Q: What surface of GldH, a gliding motility-associated lipoprotein from Morganellaceae, does this nanobody cover?

Target: MNNERIAFIHPYNPDSDEQPLLVFECEELPFIVDFHFKVFMINLKHDEPYYIQSQLFRVTDSNQTEVCDKKGFWMKTEDTQGKPDDIAASIRLSFLKSMFSYEGTYFVRTGILVNNEEIDGNEAYFKVSLVNE

Starting nanobody: QVKLQESGGGLVQPGGSLRLSCASSVPDFSKYNFGWYRQAPGKQRELVAGITNSGNALYADSVKGRFTISRDDAKNTVFLQMNSLTTEDTAVYYCNAVRLGYSRFYFYWGQGTQVTVSS

In silico complex, binder last:
Amino acid sequence: MNNERIAFIHPYNPDSDEQPLLVFECEELPFIVDFHFKVFMINLKHDEPYYIQSQLFRVTDSNQTEVCDKKGFWMKTEDTQGKPDDIAASIRLSFLKSMFSYEGTYFVRTGILVNNEEIDGNEAYFKVSLVNE
Amino acid sequence: QVKLQESGGGLVQPGGSLRLSCASSVPDFSKYNFGWYRQAPGKQRELVAGITNSGNALYADSVKGRFTISRDDAKNTVFLQMNSLTTEDTAVYYCNAVRLGYSRFYFYWGQGTQVTVSS
Repeated sequence: MNNERIAFIHPYNPDSDEQPLLVFECEELPFIVDFHFKVFMINLKHDEPYYIQSQLFRVTDSNQTEVCDKKGFWMKTEDTQGKPDDIAASIRLSFLKSMFSYEGTYFVRTGILVNNEEIDGNEAYFKVSLVNE
Repeated sequence: QVKLQESGGGLVQPGGSLRLSCASSVPDFSKYNFGWYRQAPGKQRELVAGITNSGNALYADSVKGRFTISRDDAKNTVFLQMNSLTTEDTAVYYCNAVRLGYSRFYFYWGQGTQVTVSS
């Protein structure tokens, strides 16, 4: 039984207070930036190899469109509290050189994989809004 | 006042090369993302290349392998090296600077420099 959970995910501005952001405004499209987000996880096991896999999508009328290729990396955590199955962790991730071409609704999805099977996943939605000012 | 000034455009034969420069007076240059855009007569302006504040570059498919964007943060300058030019590359080339404030991306534009590829 797998109790590991992605508790939540949110975008953030690395040059500010790192608080959750819901709407990114822009004056023009397209543009490229590095897109940053945090992933918060609970119930991780001591010394367990996890594969963490993320992808950024844009919501369309008929479905969803990949904004960039899926990215992943291996991680382990260490128990420092005497609770080897109850480890909490947060990580900062980014999609470098993300091209935003459309205003609309986007989401980042992250999954935790063990033995090549996703044991948990979660998503964070946000907006890119074209504004005049 | 933020100012961007492009230079290095001109007339070049097909197969030739040009290097565009974009001198910038933006405060905290290292925090900005930069892009090169072009607009040919009768066409919409299009992104050609971009470089983020982490130094990572992205290119339009039409210029991959021929164009290189770079930045020199010490000189507050962005460059576009254009090789193997064709007549389809003829356009006014613009640089811009983009920075995320709290949650809004702000844009600043140069006046543009003409690139003409003809025999």

A: It covers the target's strands around F24, C26, F31 and V33, bordered by acidic D15, E25, E27, E28 and D34, and a nearby patch at L96, K97 and M99. Numbering is sequential along each chain, with no antibody scheme. Every structure and outcome here is computed rather than measured.

Q: The first round makes the binder substitution S103D. Is it likely to harm binding?

A: Yes, likely very harmful. In CDR3, S103 packs against target L21 and pairs its backbone with E25. Aspartate leaves no reliable pose, perhaps because its charge is unwelcome near that glutamate.

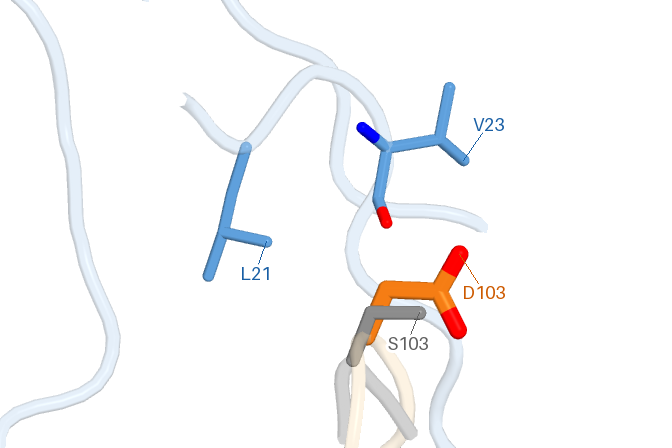
S103D near target L21 and V23, with the old side chain gray, the new one orange and target residues blue. Throughout, dashed lines are the polar contacts of just the one model drawn; the discussion ignores those that don't recur across predictions.

Q: Do K31R, L100R, S103T and F105H together raise, lower or preserve binding?

A: They lower predicted binding sharply. Binder K31 forms a salt bridge with target D15, L100 touches N13 and F24, and F105 lies on F24, C26, F31 and V33. Polar replacements may suit those greasy contacts poorly, but the variant has no dependable pose and no substitution is isolated.

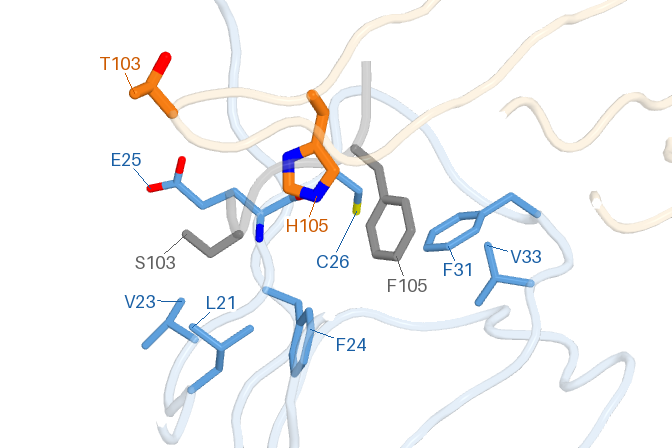
S103T and F105H overlaid on the earlier pose, near target L21, F24, E25 and F31.

Q: True or false: N56A makes a weaker binder.

A: False, it is predicted to be stronger. This CDR2 position packs on target L96 and K97 before and after, and framework L47 gains contact with target I32. A small nonpolar group may suit that spot better than an amide. A56 enters the running best.

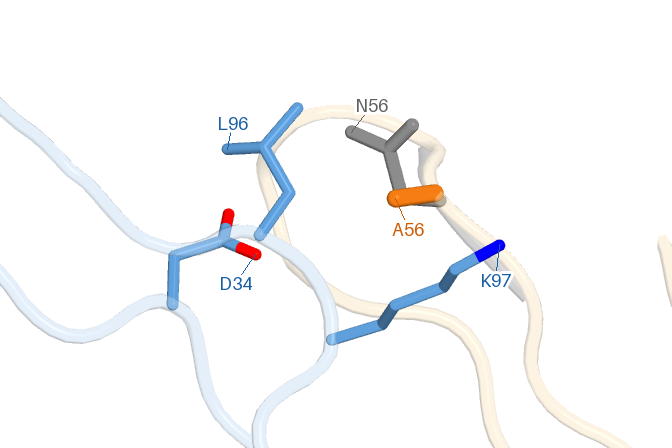
N56A beside target D34, L96 and K97.

Q: Are T52D, S54E, Y102W and R104Q likely to be harmful?

A: Yes, likely severely. Binder T52 and S54 hydrogen-bond to target D34, Y102 to N13 and D17, and R104 forms a salt bridge with E27. No convincing pose remains. Adding two acids beside D34 while removing a positive charge plausibly causes repulsion, though blame cannot be divided.

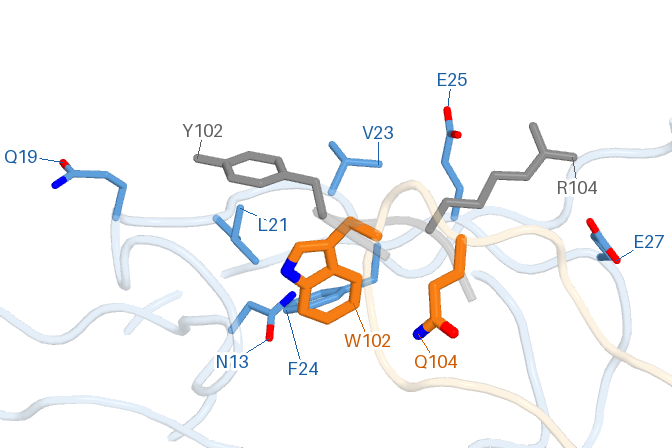
Y102W and R104Q overlaid on the earlier pose, near target N13, L21, E25 and E27.

Q: What do L58F, R104P, Y106K and F107L do to binding?

A: They greatly lower it in the prediction, leaving the pose uncertain. Binder L58 rests on target I32, K97 and M99, Y106 grazes E27, and F107 covers C26, E27, E28 and F31. Proline removes the charge at 104 and could distort the loop, but any of these might contribute.

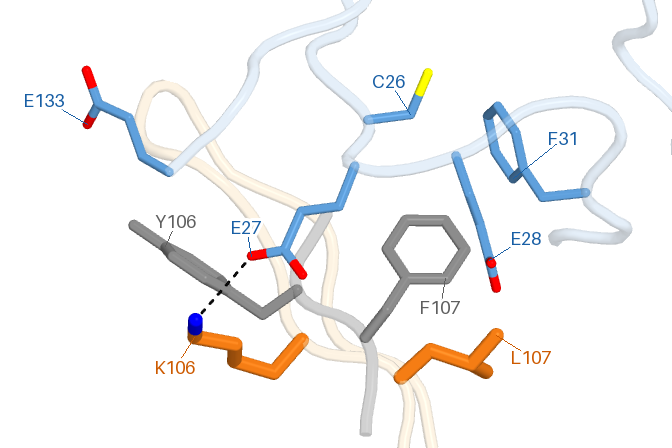
F107L and Y106K near target C26, E27, E28 and F31.

Q: True or false: L100V, S103F, F105S and Y106F weaken the binder.

A: True, it is modelled as far weaker, without a credible pose. Valine shortens the side chain touching target F24, serine removes the ring covering F31 and V33, and position 103 gains bulk beside L21. Lost hydrophobic packing is one possible cause.

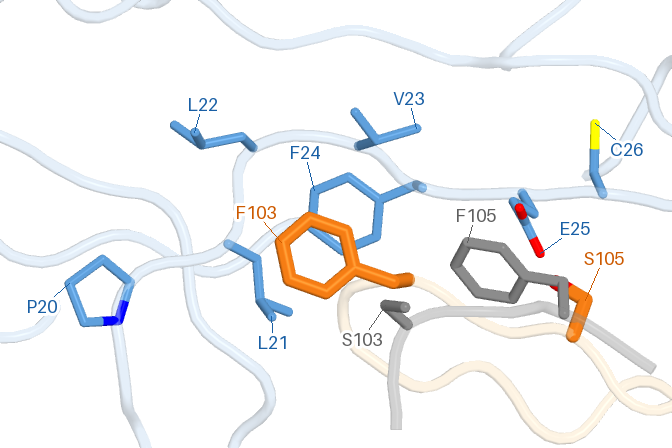
F105S and S103F overlaid on the earlier pose, near target L21, V23, F24 and C26.

Q: Are G50E, S103R, F105E and Y106I likely to hurt?

A: Yes, likely badly, with no trustworthy pose. Binder G50 just brushes target I32, and F105 covers the hydrophobic patch. Glutamate would bring charge to both nonpolar sites, although the group hides individual effects.

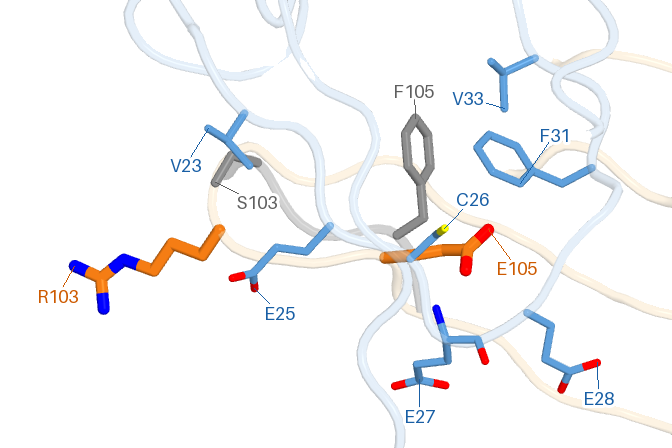
F105E and S103R overlaid on the earlier pose, near target V23, E25, F31 and V33.

Q: Does R104N alone raise, lower or preserve binding?

A: It lowers predicted binding steeply, and the pose becomes unreliable. Arginine lies along target E25 and pairs with E27. Short, neutral asparagine cannot form that salt bridge, suggesting that reach and positive charge matter here.

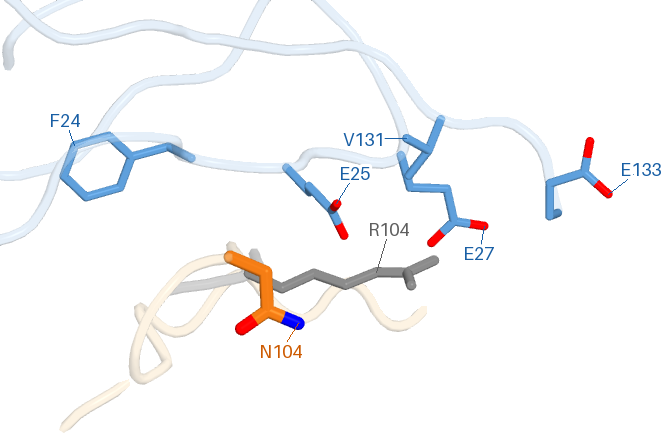
R104N near target E25, E27 and E133.

Q: True or false: F105Y weakens binding.

A: False, predicted binding strengthens. Tyrosine keeps the packing on target F24, C26, F31 and V33 and the backbone hydrogen bond with E25. The unchanged contacts do not explain the gain. Y105 joins A56 in the running best.

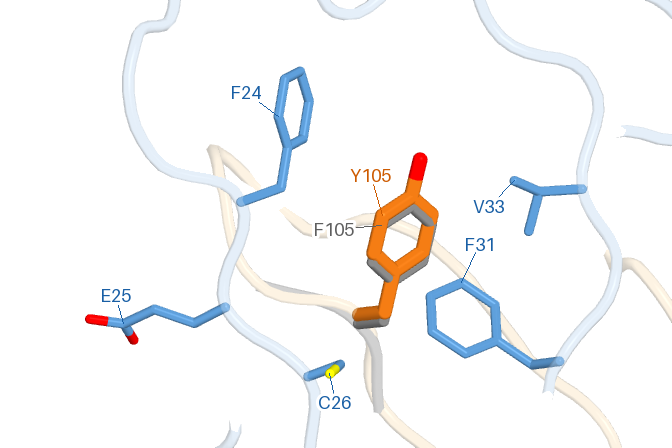
F105Y against target F24, C26, F31 and V33.

Q: Is harm likely from K31S, L100Y, G101P and S103Q?

A: Yes, great harm is likely, and no pose is dependable. Serine cannot keep the salt bridge to target D15, proline constrains a backbone that hydrogen-bonds to N13, and larger residues face F24 and L21. Their separate effects are unknown.

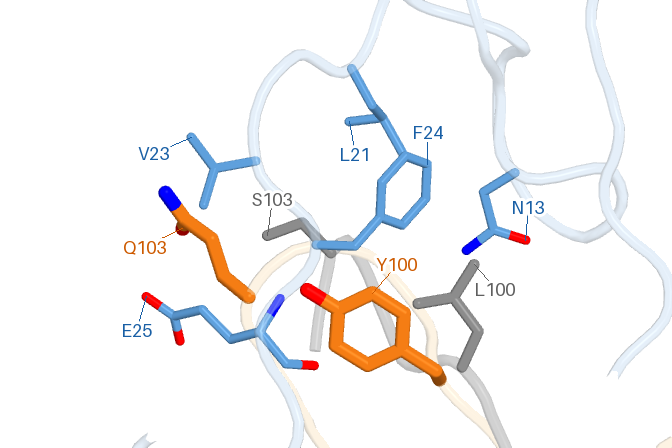
S103Q and L100Y overlaid on the earlier pose, near target N13, L21 and F24.

Q: Which way does G50S move binding?

A: Far down, in the prediction. This CDR2 glycine has only marginal contact with target I32, yet serine leaves no convincing pose. There may be no room for a side chain, which would also fit the earlier result involving G50E.

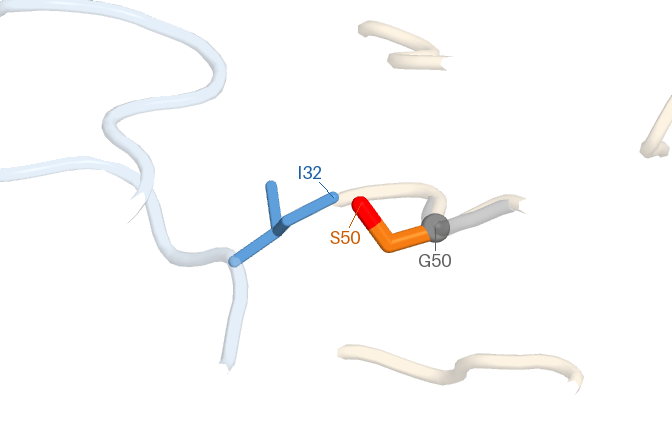
G50S overlaid on the earlier pose, beside target I32.

Q: True or false: L58M makes a weaker binder.

A: True, it is predicted to be much weaker. Leucine sits against target I32, K97 and M99, while methionine yields no reliable pose. Both are hydrophobic, so the longer side chain may fit poorly, though the contacts cannot confirm it.

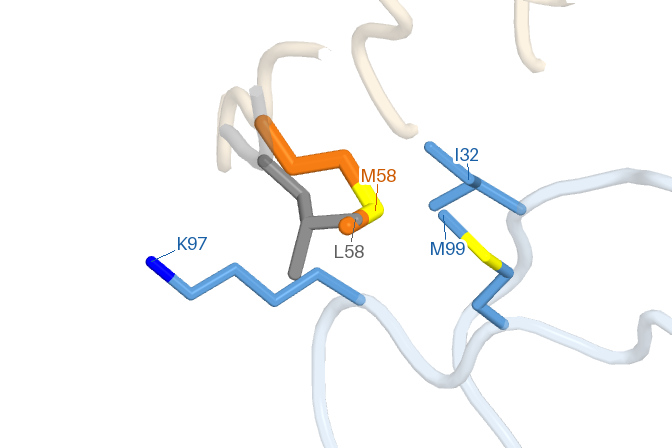
L58M near target I32, K97 and M99.

Q: Is G101I likely to be harmful?

A: No, likely beneficial. The glycine backbone hydrogen-bonds to target N13, whereas isoleucine only grazes it. Binder L100 takes up a backbone bond to N13, and Y102 loses contact with target L21. This suggests the loop settles differently. The running best gains I101.

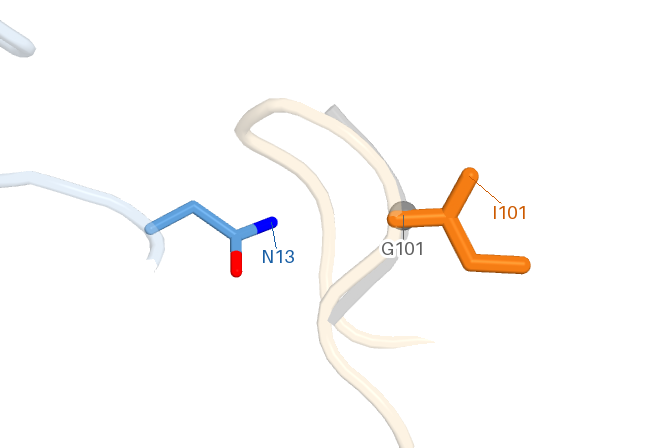
G101I beside target N13.

Q: Does S54L raise, lower or preserve binding?

A: It lowers predicted binding substantially. Leucine keeps the backbone bond to target D34 and packs on D34 and L96, but loses serine's side-chain hydrogen bond. Binder F107 also loses its backbone bond to target E27. Greasy contact seems a poor exchange for a hydroxyl beside this acid.

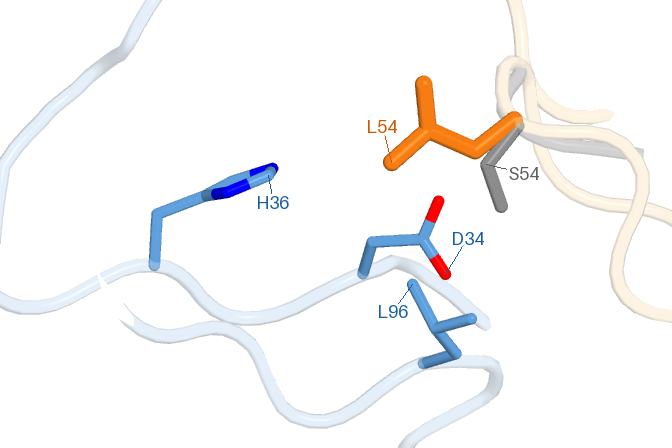
S54L near target D34, H36 and L96.

Q: True or false: Y106H weakens the binder.

A: False; predicted binding barely shifts. Either ring only skims target E27, so this position probably contributes little directly. The running best keeps Y106.

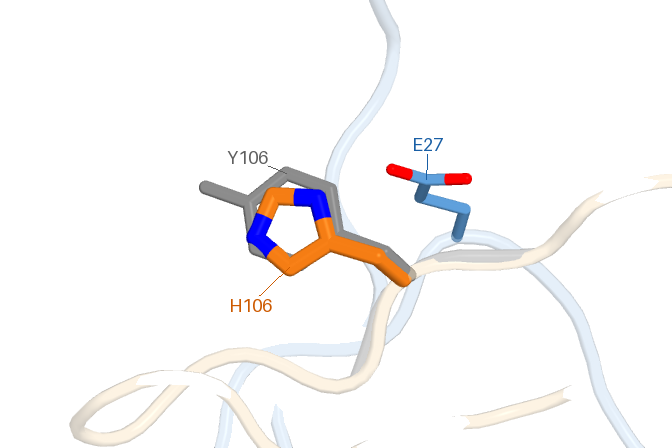
Y106H beside target E27.

Q: Are N53D, L58G, Y102G and S103N likely to harm binding?

A: No, together they are likely beneficial, and all enter the running best. Binder N103 keeps the backbone pairing with target E25 and adds a hydrogen bond to the backbone of V23. G102 retains the backbone bond to N13. Elsewhere, binder R104 gains a salt bridge to target E133, and L47 reaches P30.

There are apparent costs. Binder D53 sits near like-charged target D15 and D34, G58 gives up most of leucine's packing, S54 loses its backbone bond to D34, and W109 its hydrogen bond to E28. No single substitution can take the credit.

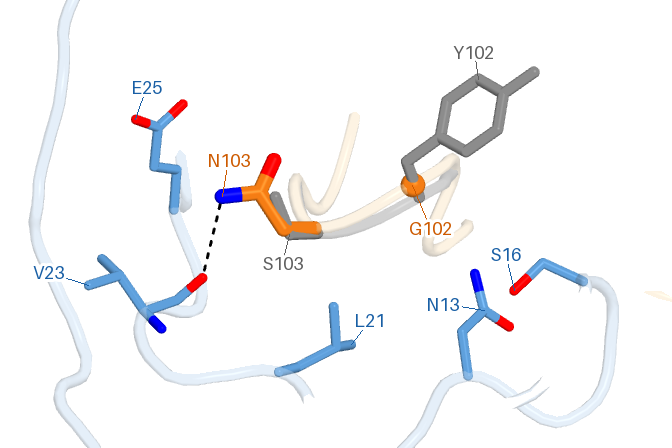
S103N and Y102G near target N13, L21, V23 and E25.

Q: Does F107W raise, lower or preserve binding?

A: It lowers predicted binding. Tryptophan still packs on target C26, E27, E28 and F31, but the backbone hydrogen bond to E27 disappears. The larger ring may nudge the loop out of place. F107 stays.

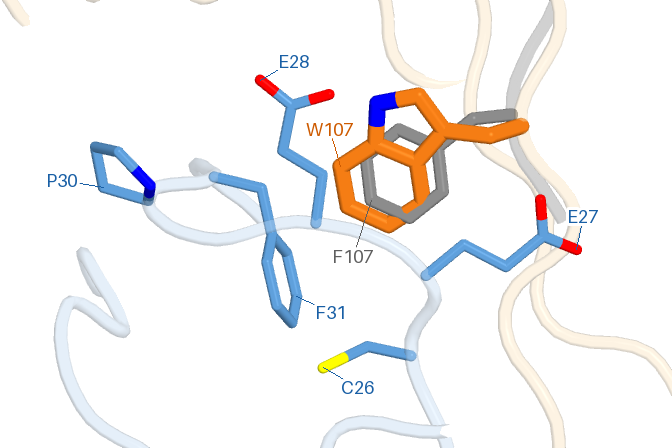
F107W against target C26, E27, E28 and F31.

Q: Which design is best overall?

A: The one carrying N53D, N56A, L58G, G101I, Y102G, S103N and F105Y. Its predicted binding is far better than the starting design's, and its interface is modelled with confidence.

Final nanobody: QVKLQESGGGLVQPGGSLRLSCASSVPDFSKYNFGWYRQAPGKQRELVAGITDSGAAGYADSVKGRFTISRDDAKNTVFLQMNSLTTEDTAVYYCNAVRLIGNRYYFYWGQGTQVTVSS

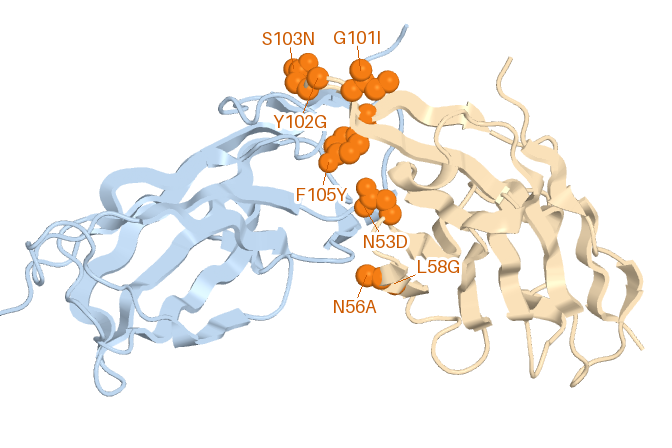
The final complex, with the target pale blue, the binder pale orange and side chains that differ from the start as orange spheres.

Q: What does this target want from a binder?

A: The predictions favor a CDR3 that pairs its backbone with target E25 and covers the hydrophobic patch from F24 to V33 with aromatic rings, preferably tyrosine at binder position 105 and phenylalanine at 107. They favor arginine at 104 for target E27 and E133, isoleucine at 101, and in CDR2 glycine at 50, a small hydroxyl at 54 and alanine at 56.

Binder K31, R45, T52 and L100 keep their contacts in the final model, though none is changed alone. Asparagine at 103 and glycine at 58 have support only within a group. The substitutions to avoid, going by the predictions, are aspartate at 103, asparagine at 104, serine at 50, leucine at 54, methionine at 58 and tryptophan at 107.